Biochemist: The target is a bacterial acetyltransferase (GNAT) domain protein.

Target sequence: MLSSFTEILTNRFILRPLSVCDVSERYVTWLNDQVTSQYITAKLNLDELRQYVLKRNAQMDTLFLGIFEKETRLHIGNIKYEPVNSVLGYAIMGILIGEADYRGKGVATEVISASANWLCQFCNIKQIVLGLNRANIAAIRAYQKTGFVEELTTLIQTVSAENLTMVWHL

Starting minibinder sequence: MKMKLTKKQKELFEERKEERKGFAIGQSMAKYAEENYGIDGEDFWVLFFEIKDKNPGISPSELFKKILKKAKEN

The predicted pose of the binder on its target:
């Protein structure tokens, strides 16, 4: 009975599309944080981040969701699948847990599992693919707990030996 | 609920067949609209493309609201 067709519920979280109203200085801070900026794209100011969100919302082969804590409605991070390819049955994933207090708390596993199930059910997705830096041991461990394994794939072009790809066959 | 689609609208539906297969968000909307509001799939996609083409950058939530409103009008 949800009015939102893309609202995905987990135990602790609501995953839903972002609007420009969701783009906060705190969200900007996640991208400019020394820790998080080591693993994500270039720093963006508030207006640039709003445009980033608007662009992803216009891409109908992209599932770009904010992670919102159920009880407080606090925006704590994002998960993105870009693209979602229903014909070939794969989606390429990126996740950011922006609020430090939520890292190391099983958030990634919970969020990825729920959104992957949604993609399987509604979009005929058979595998989730990601790429990351080998040095990111915490992320690798979290992905392994979810069900990912290191696997070479042509779906993501690796740019150097410092990167690896992981695949979760659903 | 079924709209009386024009020839041009029926052509729009068929011309965009491959496009809608790749629209993960649109597929979810279409299923939800049919299950909860009884909106026919062909009608849904015609409205989807007409509204989205006129409203570049529209959010999924706003697009869905406009589709529902338009479907009630016809």
């Amino acid at each position: 009975m949800l009015s939102s067709f893309t609202e995905i519920l987990t135990n602790r979280f609501i995953l839903r599309p972002l609007s420009v109203c969701d783009v906060s200085e705190r969200y900007v801070t996640w991208l400019n944080d020394q820790v998080t900026s080591q693993y994500i794209t270039a720093k963006l100011n508030l207006d640039e981040l709003r445009q980033y969100v608007l662009k992803r919302n216009a891409q109908m082969d992209t599932l770009f969701l904010g992670i919102f804590e159920k009880e407080t409605r606090l925006h704590i991070g994002n998960i993105k699948y870009e693209p979602v390819n229903s014909v070939l049955g794969y989606a390429i994933m990126g996740i950011l847990i922006g609020e430090a207090d939520y890292r190391g708390k099983g958030v990634a596993t919970e969020v990825i599992s729920a959104s992957a199930n949604w993609l399987c059910q509604f979009c005929n997705i058979k595998q989730i693919v990601l790429g990351l830096n080998r040095a990111n041991i915490a992320a690798i461990r979290a992905y392994q707990k979810t069900g990912f394994v290191e696997e070479l794939t042509t779906l993501i072009q690796t740019v150097s030996a410092e990167n690896l790809t992981m695949v979760w066959h659903l | 609920m079924k709209m009386k689609l024009t020839k041009k609208q029926k052509e729009l539906f068929e011309e965009r067949k491959e496009e809608r297969k790749g629209f993960a968000i649109g597929q979810s909307m279409a299923k939800y609209a049919e299950e909860n509001y009884g909106i026919d799939g062909e009608d849904f996609w015609v409205l989807f493309f007409e509204i989205k083409d006129k409203n570049p950058g529209i959010s999924p939530s706003e697009l869905f609201k406009k589709i529902l409103k338009k479907a009630k009008e016809n």

All structures and effects on binding here are model predictions, not measurements. What does changing binder isoleucine 25 to valine do?

Structural biologist: Ile25, in helix 2, has no assignable contacts, because the starting design cannot be placed reliably on the target. The edit is predicted to weaken binding. The variant's placement is also uncertain, so contacts offer no explanation. The start remains our template, the best design so far.

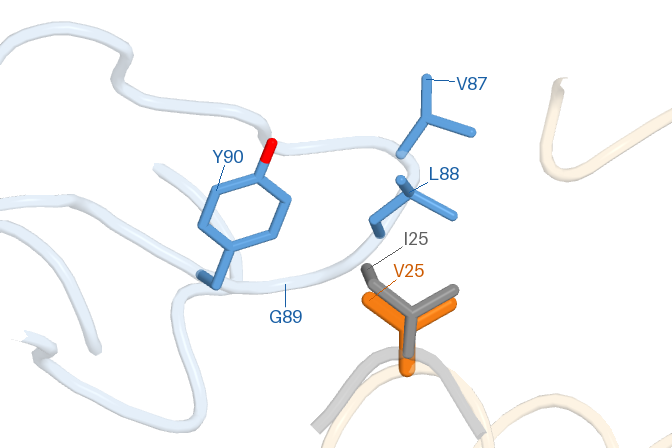
Isoleucine 25 to valine near target Val87, Leu88 and Tyr90, with the old binder laid onto the new pose, the old side chain gray, the new one orange and target residues blue. In every panel, a dashed line is a polar contact in that particular model; only those that persist from model to model count as bonds in the text.

Biochemist: What about binder proline 60 to lysine?

Structural biologist: Pro60, in helix 4, likewise has no dependable contacts. The variant is predicted to bind far more tightly and becomes the template. Lys60 hydrogen-bonds to the backbone of target Arg56, Asn57, Gln59 and Thr62, packs against Asn57 and Met60, and shares a backbone hydrogen bond with Asn57. Its amine probably caps the exposed carbonyls where a target helix ends, and replacing proline also frees a backbone NH.

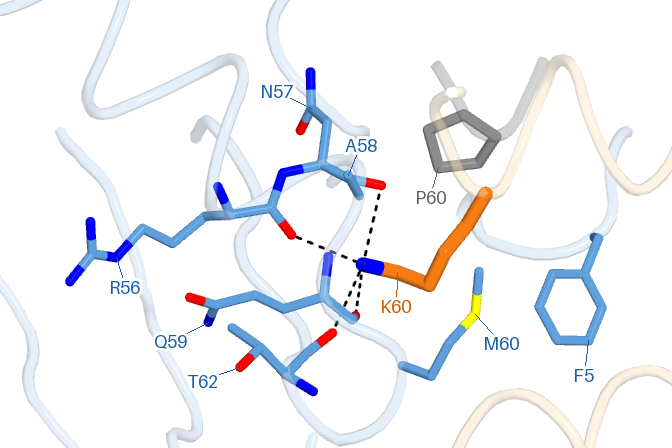
Proline 60 to lysine, with target Arg56 through Met60 and Thr62.

Biochemist: And that lysine 60 to histidine?

Structural biologist: This removes the amine bonded to the target backbone. The variant scores far below the template, so Lys60 stays. No reliable pose remains; histidine, shorter and mostly neutral, probably cannot reproduce those bonds.

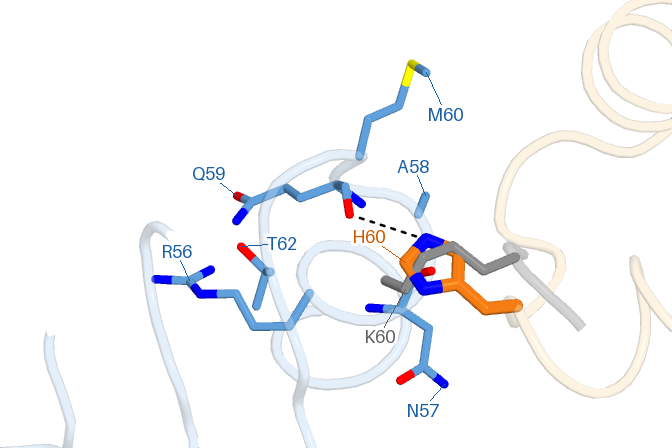
Lysine 60 to histidine, with target Arg56, Asn57, Gln59 and Thr62.

Biochemist: How does binder alanine 24 to asparagine fare?

Structural biologist: Ala24, in helix 2, rests against target Val84 and shares a backbone hydrogen bond with Met60. The edit is computed to be strongly unfavorable and is dropped. Asn24 bonds to target Ser86 and the Val84 backbone, but the Met60 bond disappears. The larger side chain may shift the helix, costing more than its new bonds repay.

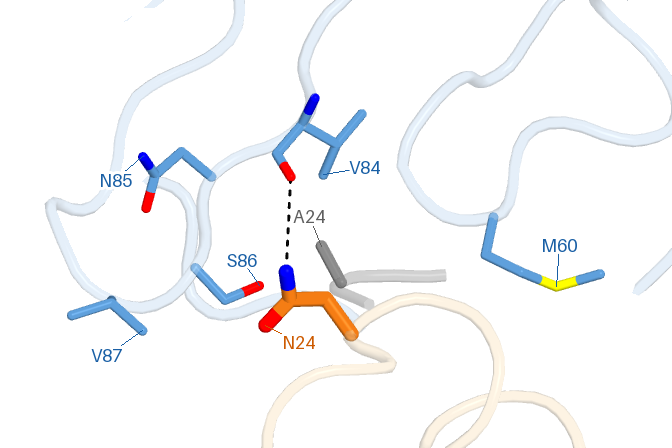
Alanine 24 to asparagine, with target Met60, Val84 and Ser86.

Biochemist: Take binder isoleucine 25 to tyrosine with lysine 52 to tryptophan.

Structural biologist: Ile25 touches target Phe5, Met60, Asp61, Thr62 and Val84, with a backbone bond to Met60, which Lys52 in helix 3 also touches. The pair is predicted to weaken binding greatly and is discarded. The binder loses its defined placement. Crowding around target Met60 is plausible, though neither edit can be blamed alone.

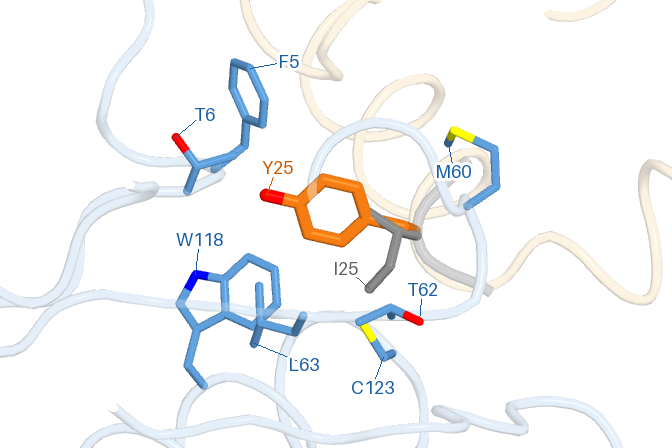
Isoleucine 25 to tyrosine, with target Phe5, Met60, Thr62 and Trp118.

Biochemist: What of binder phenylalanine 23 to methionine with phenylalanine 64 to tryptophan?

Structural biologist: Phe23, in a loop, lies against target Met60, and Phe64, in helix 4, against target Phe5. This variant scores above the template and replaces it. Both new residues keep those partners. Binder Ile25 trades target Asp61 for Trp118, while binder Lys31 loses its bond to the target Gln121 backbone. Hydrophobic packing may improve, but the credit belongs to the pair.

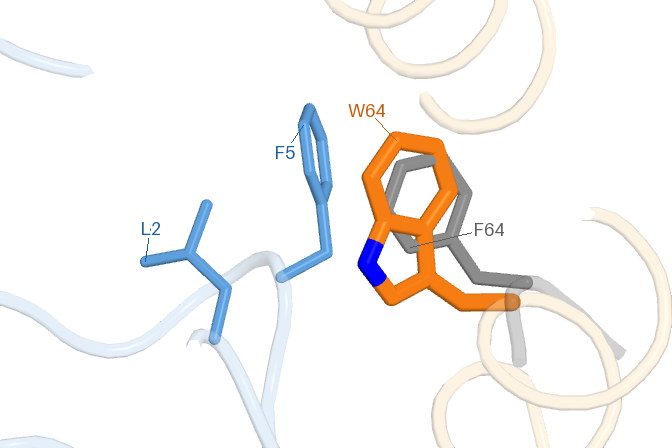
Phenylalanine 64 to tryptophan, with target Leu2 and Phe5.

Biochemist: And binder glutamate 62 to lysine?

Structural biologist: Glu62, in helix 4, makes no lasting target contact. Predicted binding is about the same, so the template stands. Lysine finds no partner either, which probably explains why reversing the charge matters little.

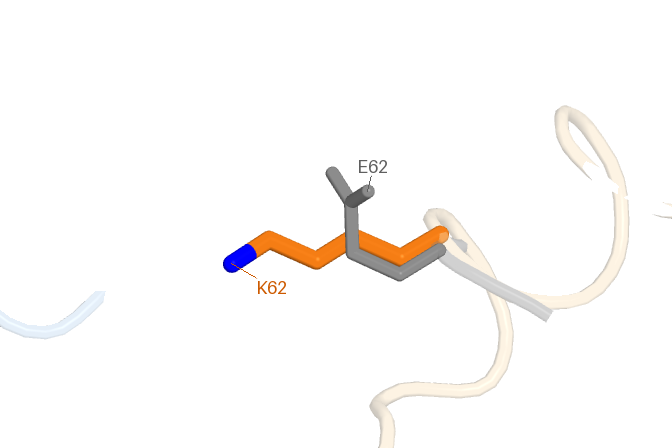
Glutamate 62 to lysine, with no target residue near enough to draw.

Biochemist: How about binder serine 28 to alanine with phenylalanine 48 to leucine?

Structural biologist: Ser28, in helix 2, meets target Phe5 and Phe122; Phe48, in helix 3, meets target Met60. The pair is predicted to strengthen binding, and both edits enter the template. Ala28 keeps the aromatic partners, while Leu48 only grazes Met60. Binder Gln27 gains a hydrogen bond to target Ser86, and binder Lys52 eases off Met60. Smaller side chains may let the helices settle better.

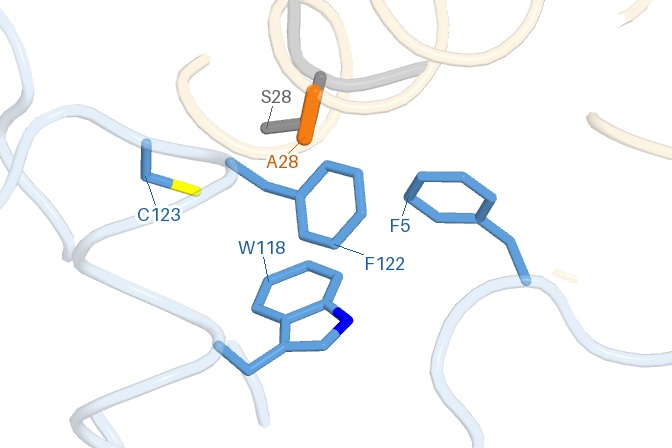
Serine 28 to alanine, with target Phe5, Trp118 and Phe122.

Biochemist: What happens with binder serine 59 to aspartate?

Structural biologist: Ser59, in a loop, leans on target Asn57. The variant scores level with the template and is not kept. Asp59 preserves that contact, though binder Ile25 loses target Trp118. Either small polar residue seems to serve.

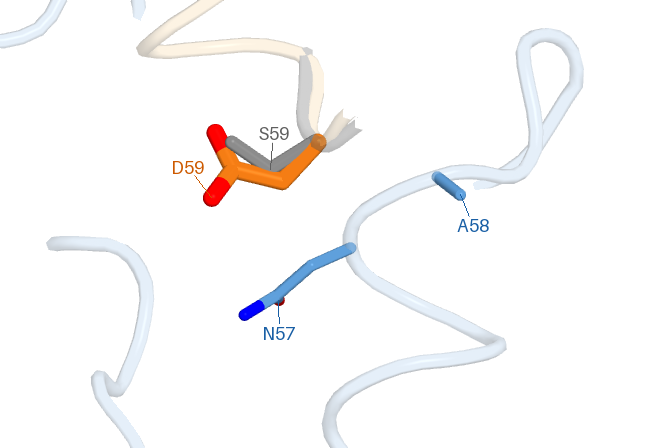
Serine 59 to aspartate, with target Asn57 and Ala58.

Biochemist: And binder alanine 28 to tryptophan with serine 61 to phenylalanine?

Structural biologist: Ala28 contacts target Phe5 and Phe122, while Ser61, in helix 4, brushes target Ser4 and Pro17. The pair is computed to be roughly neutral, leaving the template unchanged. Trp28 adds target Trp118, and Phe61 reaches target Met1 and Leu2. However, binder Ile25, Gln27 and Tyr32 lose target Trp118, Ser86 and Phe122, respectively, so gains and losses may cancel.

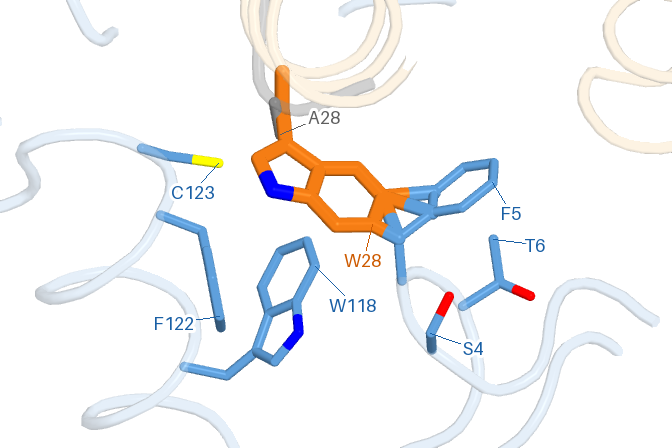
Alanine 28 to tryptophan, with target Phe5, Trp118 and Phe122.

Biochemist: Consider binder methionine 23 to phenylalanine with lysine 65 to leucine.

Structural biologist: Met23 sits against target Met60, and Lys65, in helix 4, skims target Ser3. Predicted binding hardly moves, and neither edit is retained. Phe23 keeps the Met60 contact, and Leu65 only grazes target Leu2 and Ser3. Position 23 apparently accepts either hydrophobic residue.

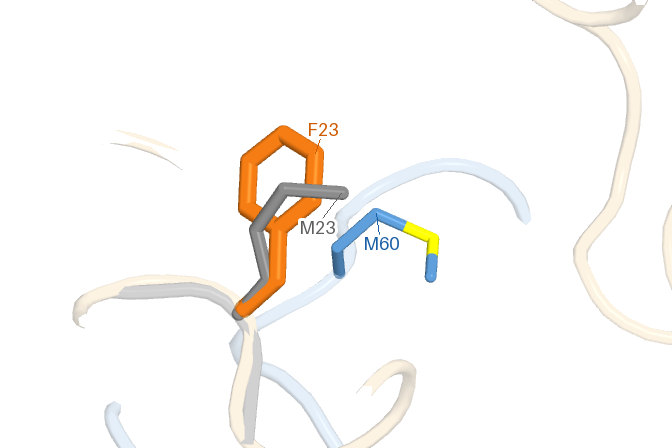
Methionine 23 to phenylalanine, with target Met60.

Biochemist: What about binder alanine 28 to serine alone?

Structural biologist: Ala28 lies against target Phe5 and Phe122. The variant scores about the same, so alanine stays. Serine holds both contacts, which suggests that Leu48 supplies most of the gain from the earlier pair.

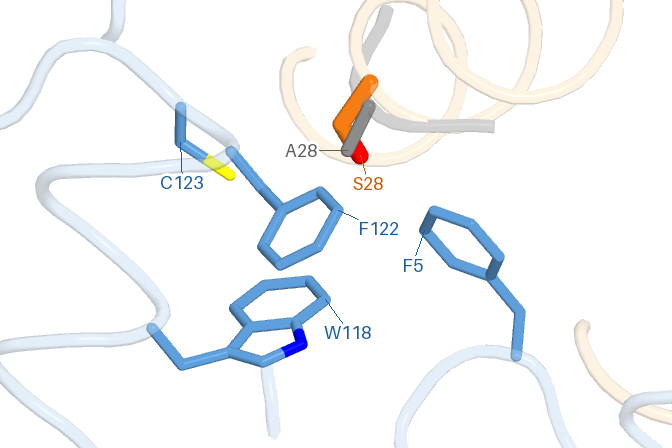
Alanine 28 to serine, with target Phe5 and Phe122.

Biochemist: And binder alanine 24 to arginine with lysine 60 to methionine?

Structural biologist: Ala24 contacts target Met60 and Val84, and Lys60 bonds to the target backbone around Asn57. The variant is far inferior by the score and is set aside. It has no trustworthy pose. Arginine may crowd its site, and methionine lacks the capping amine, but their effects cannot be separated.

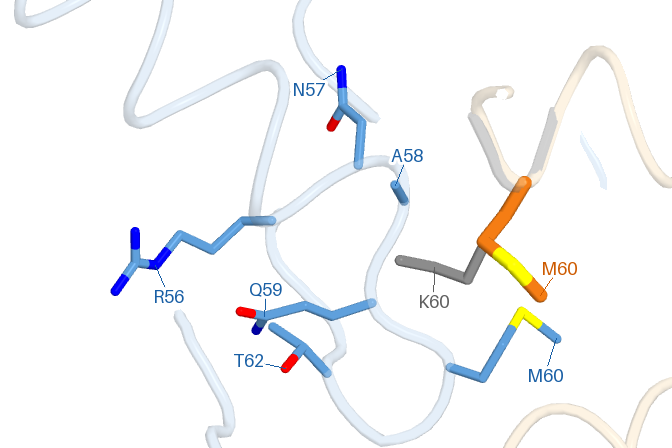
Lysine 60 to methionine, with the variant laid onto the earlier design's pose near target Arg56, Asn57, Gln59 and Thr62.

Biochemist: How do binder alanine 24 to tyrosine and lysine 52 to tyrosine fare together?

Structural biologist: Ala24 has those same partners, and Lys52 now only brushes target Ala58 and Met60. The variant is predicted to bind more weakly, so the template holds. Tyr24 keeps the backbone bond and spreads over target Val84 through Val87, while Tyr52 stays peripheral. Binder Gln27 loses target Ser86, and binder Ile25 trades target Trp118 for Asp61 and Val84, hinting that added bulk displaces helix 2.

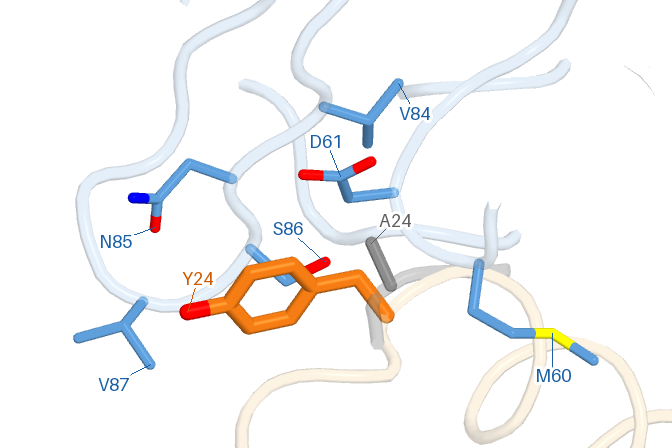
Alanine 24 to tyrosine, with target Met60 and Val84 through Val87.

Biochemist: What does binder lysine 60 to phenylalanine do?

Structural biologist: Lys60 bonds to the backbone of target Arg56, Asn57, Gln59 and Thr62. The edit is computed to be about neutral, and the template keeps lysine. Phe60 instead nestles against target Thr6, Pro17, Leu63 and Trp118, while binder Lys52 bonds to the target Ala58 backbone. Covering this largely hydrophobic patch probably offsets the lost bonds, something the more polar histidine may not manage.

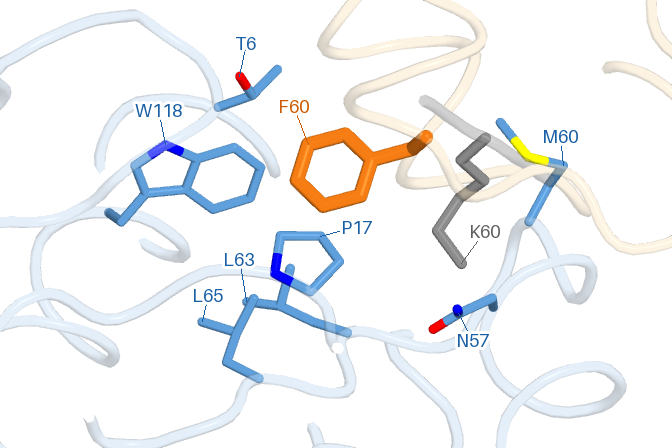
Lysine 60 to phenylalanine, with target Thr6, Pro17, Leu63 and Trp118.

Biochemist: And binder lysine 65 to alanine?

Structural biologist: Lys65 scarcely reaches target Ser3. Predicted binding is essentially unchanged, as is the template. Ala65 has no persistent contact, so this position probably contributes little.

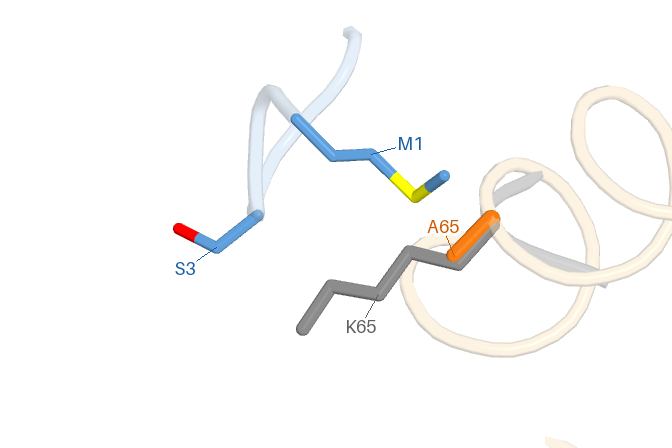
Lysine 65 to alanine, with target Met1 and Ser3.

Biochemist: What about binder methionine 29 to glutamine with tryptophan 64 to phenylalanine?

Structural biologist: Met29, in helix 2, and Trp64 both press on target Phe5. The variant scores on a par with the template and is not adopted. Both replacements still reach Phe5, suggesting some freedom in how that ring is covered.

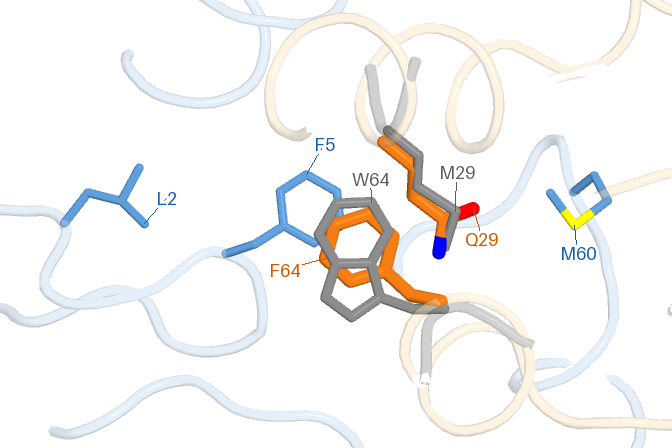
Methionine 29 to glutamine and tryptophan 64 to phenylalanine, with target Leu2, Phe5 and Met60.

Biochemist: Which design is best overall?

Structural biologist: The template carrying Met23, Ala28, Leu48, Lys60 and Trp64. It scores far above the start and has a confidently predicted interface.

Its sequence: MKMKLTKKQKELFEERKEERKGMAIGQAMAKYAEENYGIDGEDFWVLLFEIKDKNPGISKSELWKKILKKAKEN

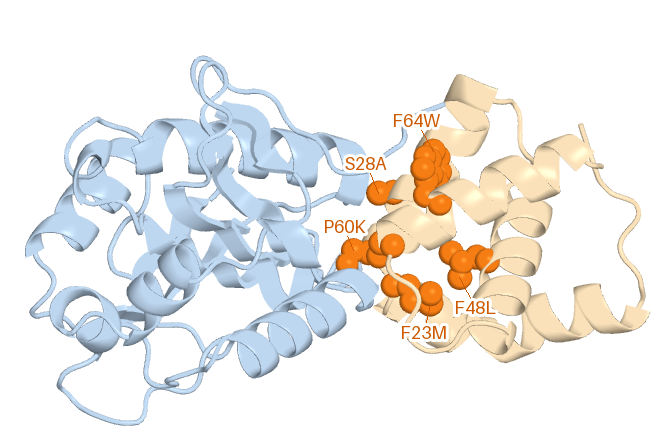
The final complex, with the target pale blue, the binder pale orange and side chains that differ from the start as orange spheres.

Biochemist: So what does this target want from a binder?

Structural biologist: The predictions favor an anchor at binder position 60: lysine to bond with the target backbone around Asn57, or phenylalanine to cover the nearby hydrophobic patch. They favor a small alanine at 24 and isoleucine at 25, both backbone-bonded to target Met60, with hydrophobic binder Met23 and Leu63 around that residue and leucine apparently preferable to phenylalanine at 48.

Binder Ala28, Met29, Tyr32 and Trp64 cover the aromatic surface formed by target Phe5 and Phe122, with some latitude at 28, 29 and 64. Binder Leu68 meets target Met1, while binder Gln27 and Lys31 hydrogen-bond to target Ser86 and the Gln121 backbone. Binder positions 59, 62 and 65 look tolerant.

The predictions disfavor proline or histidine at 60, valine at 25 and asparagine at 24, along with the paired edits that put bulky residues at 24 or 25. Extra contacts seem to help little when they displace existing ones.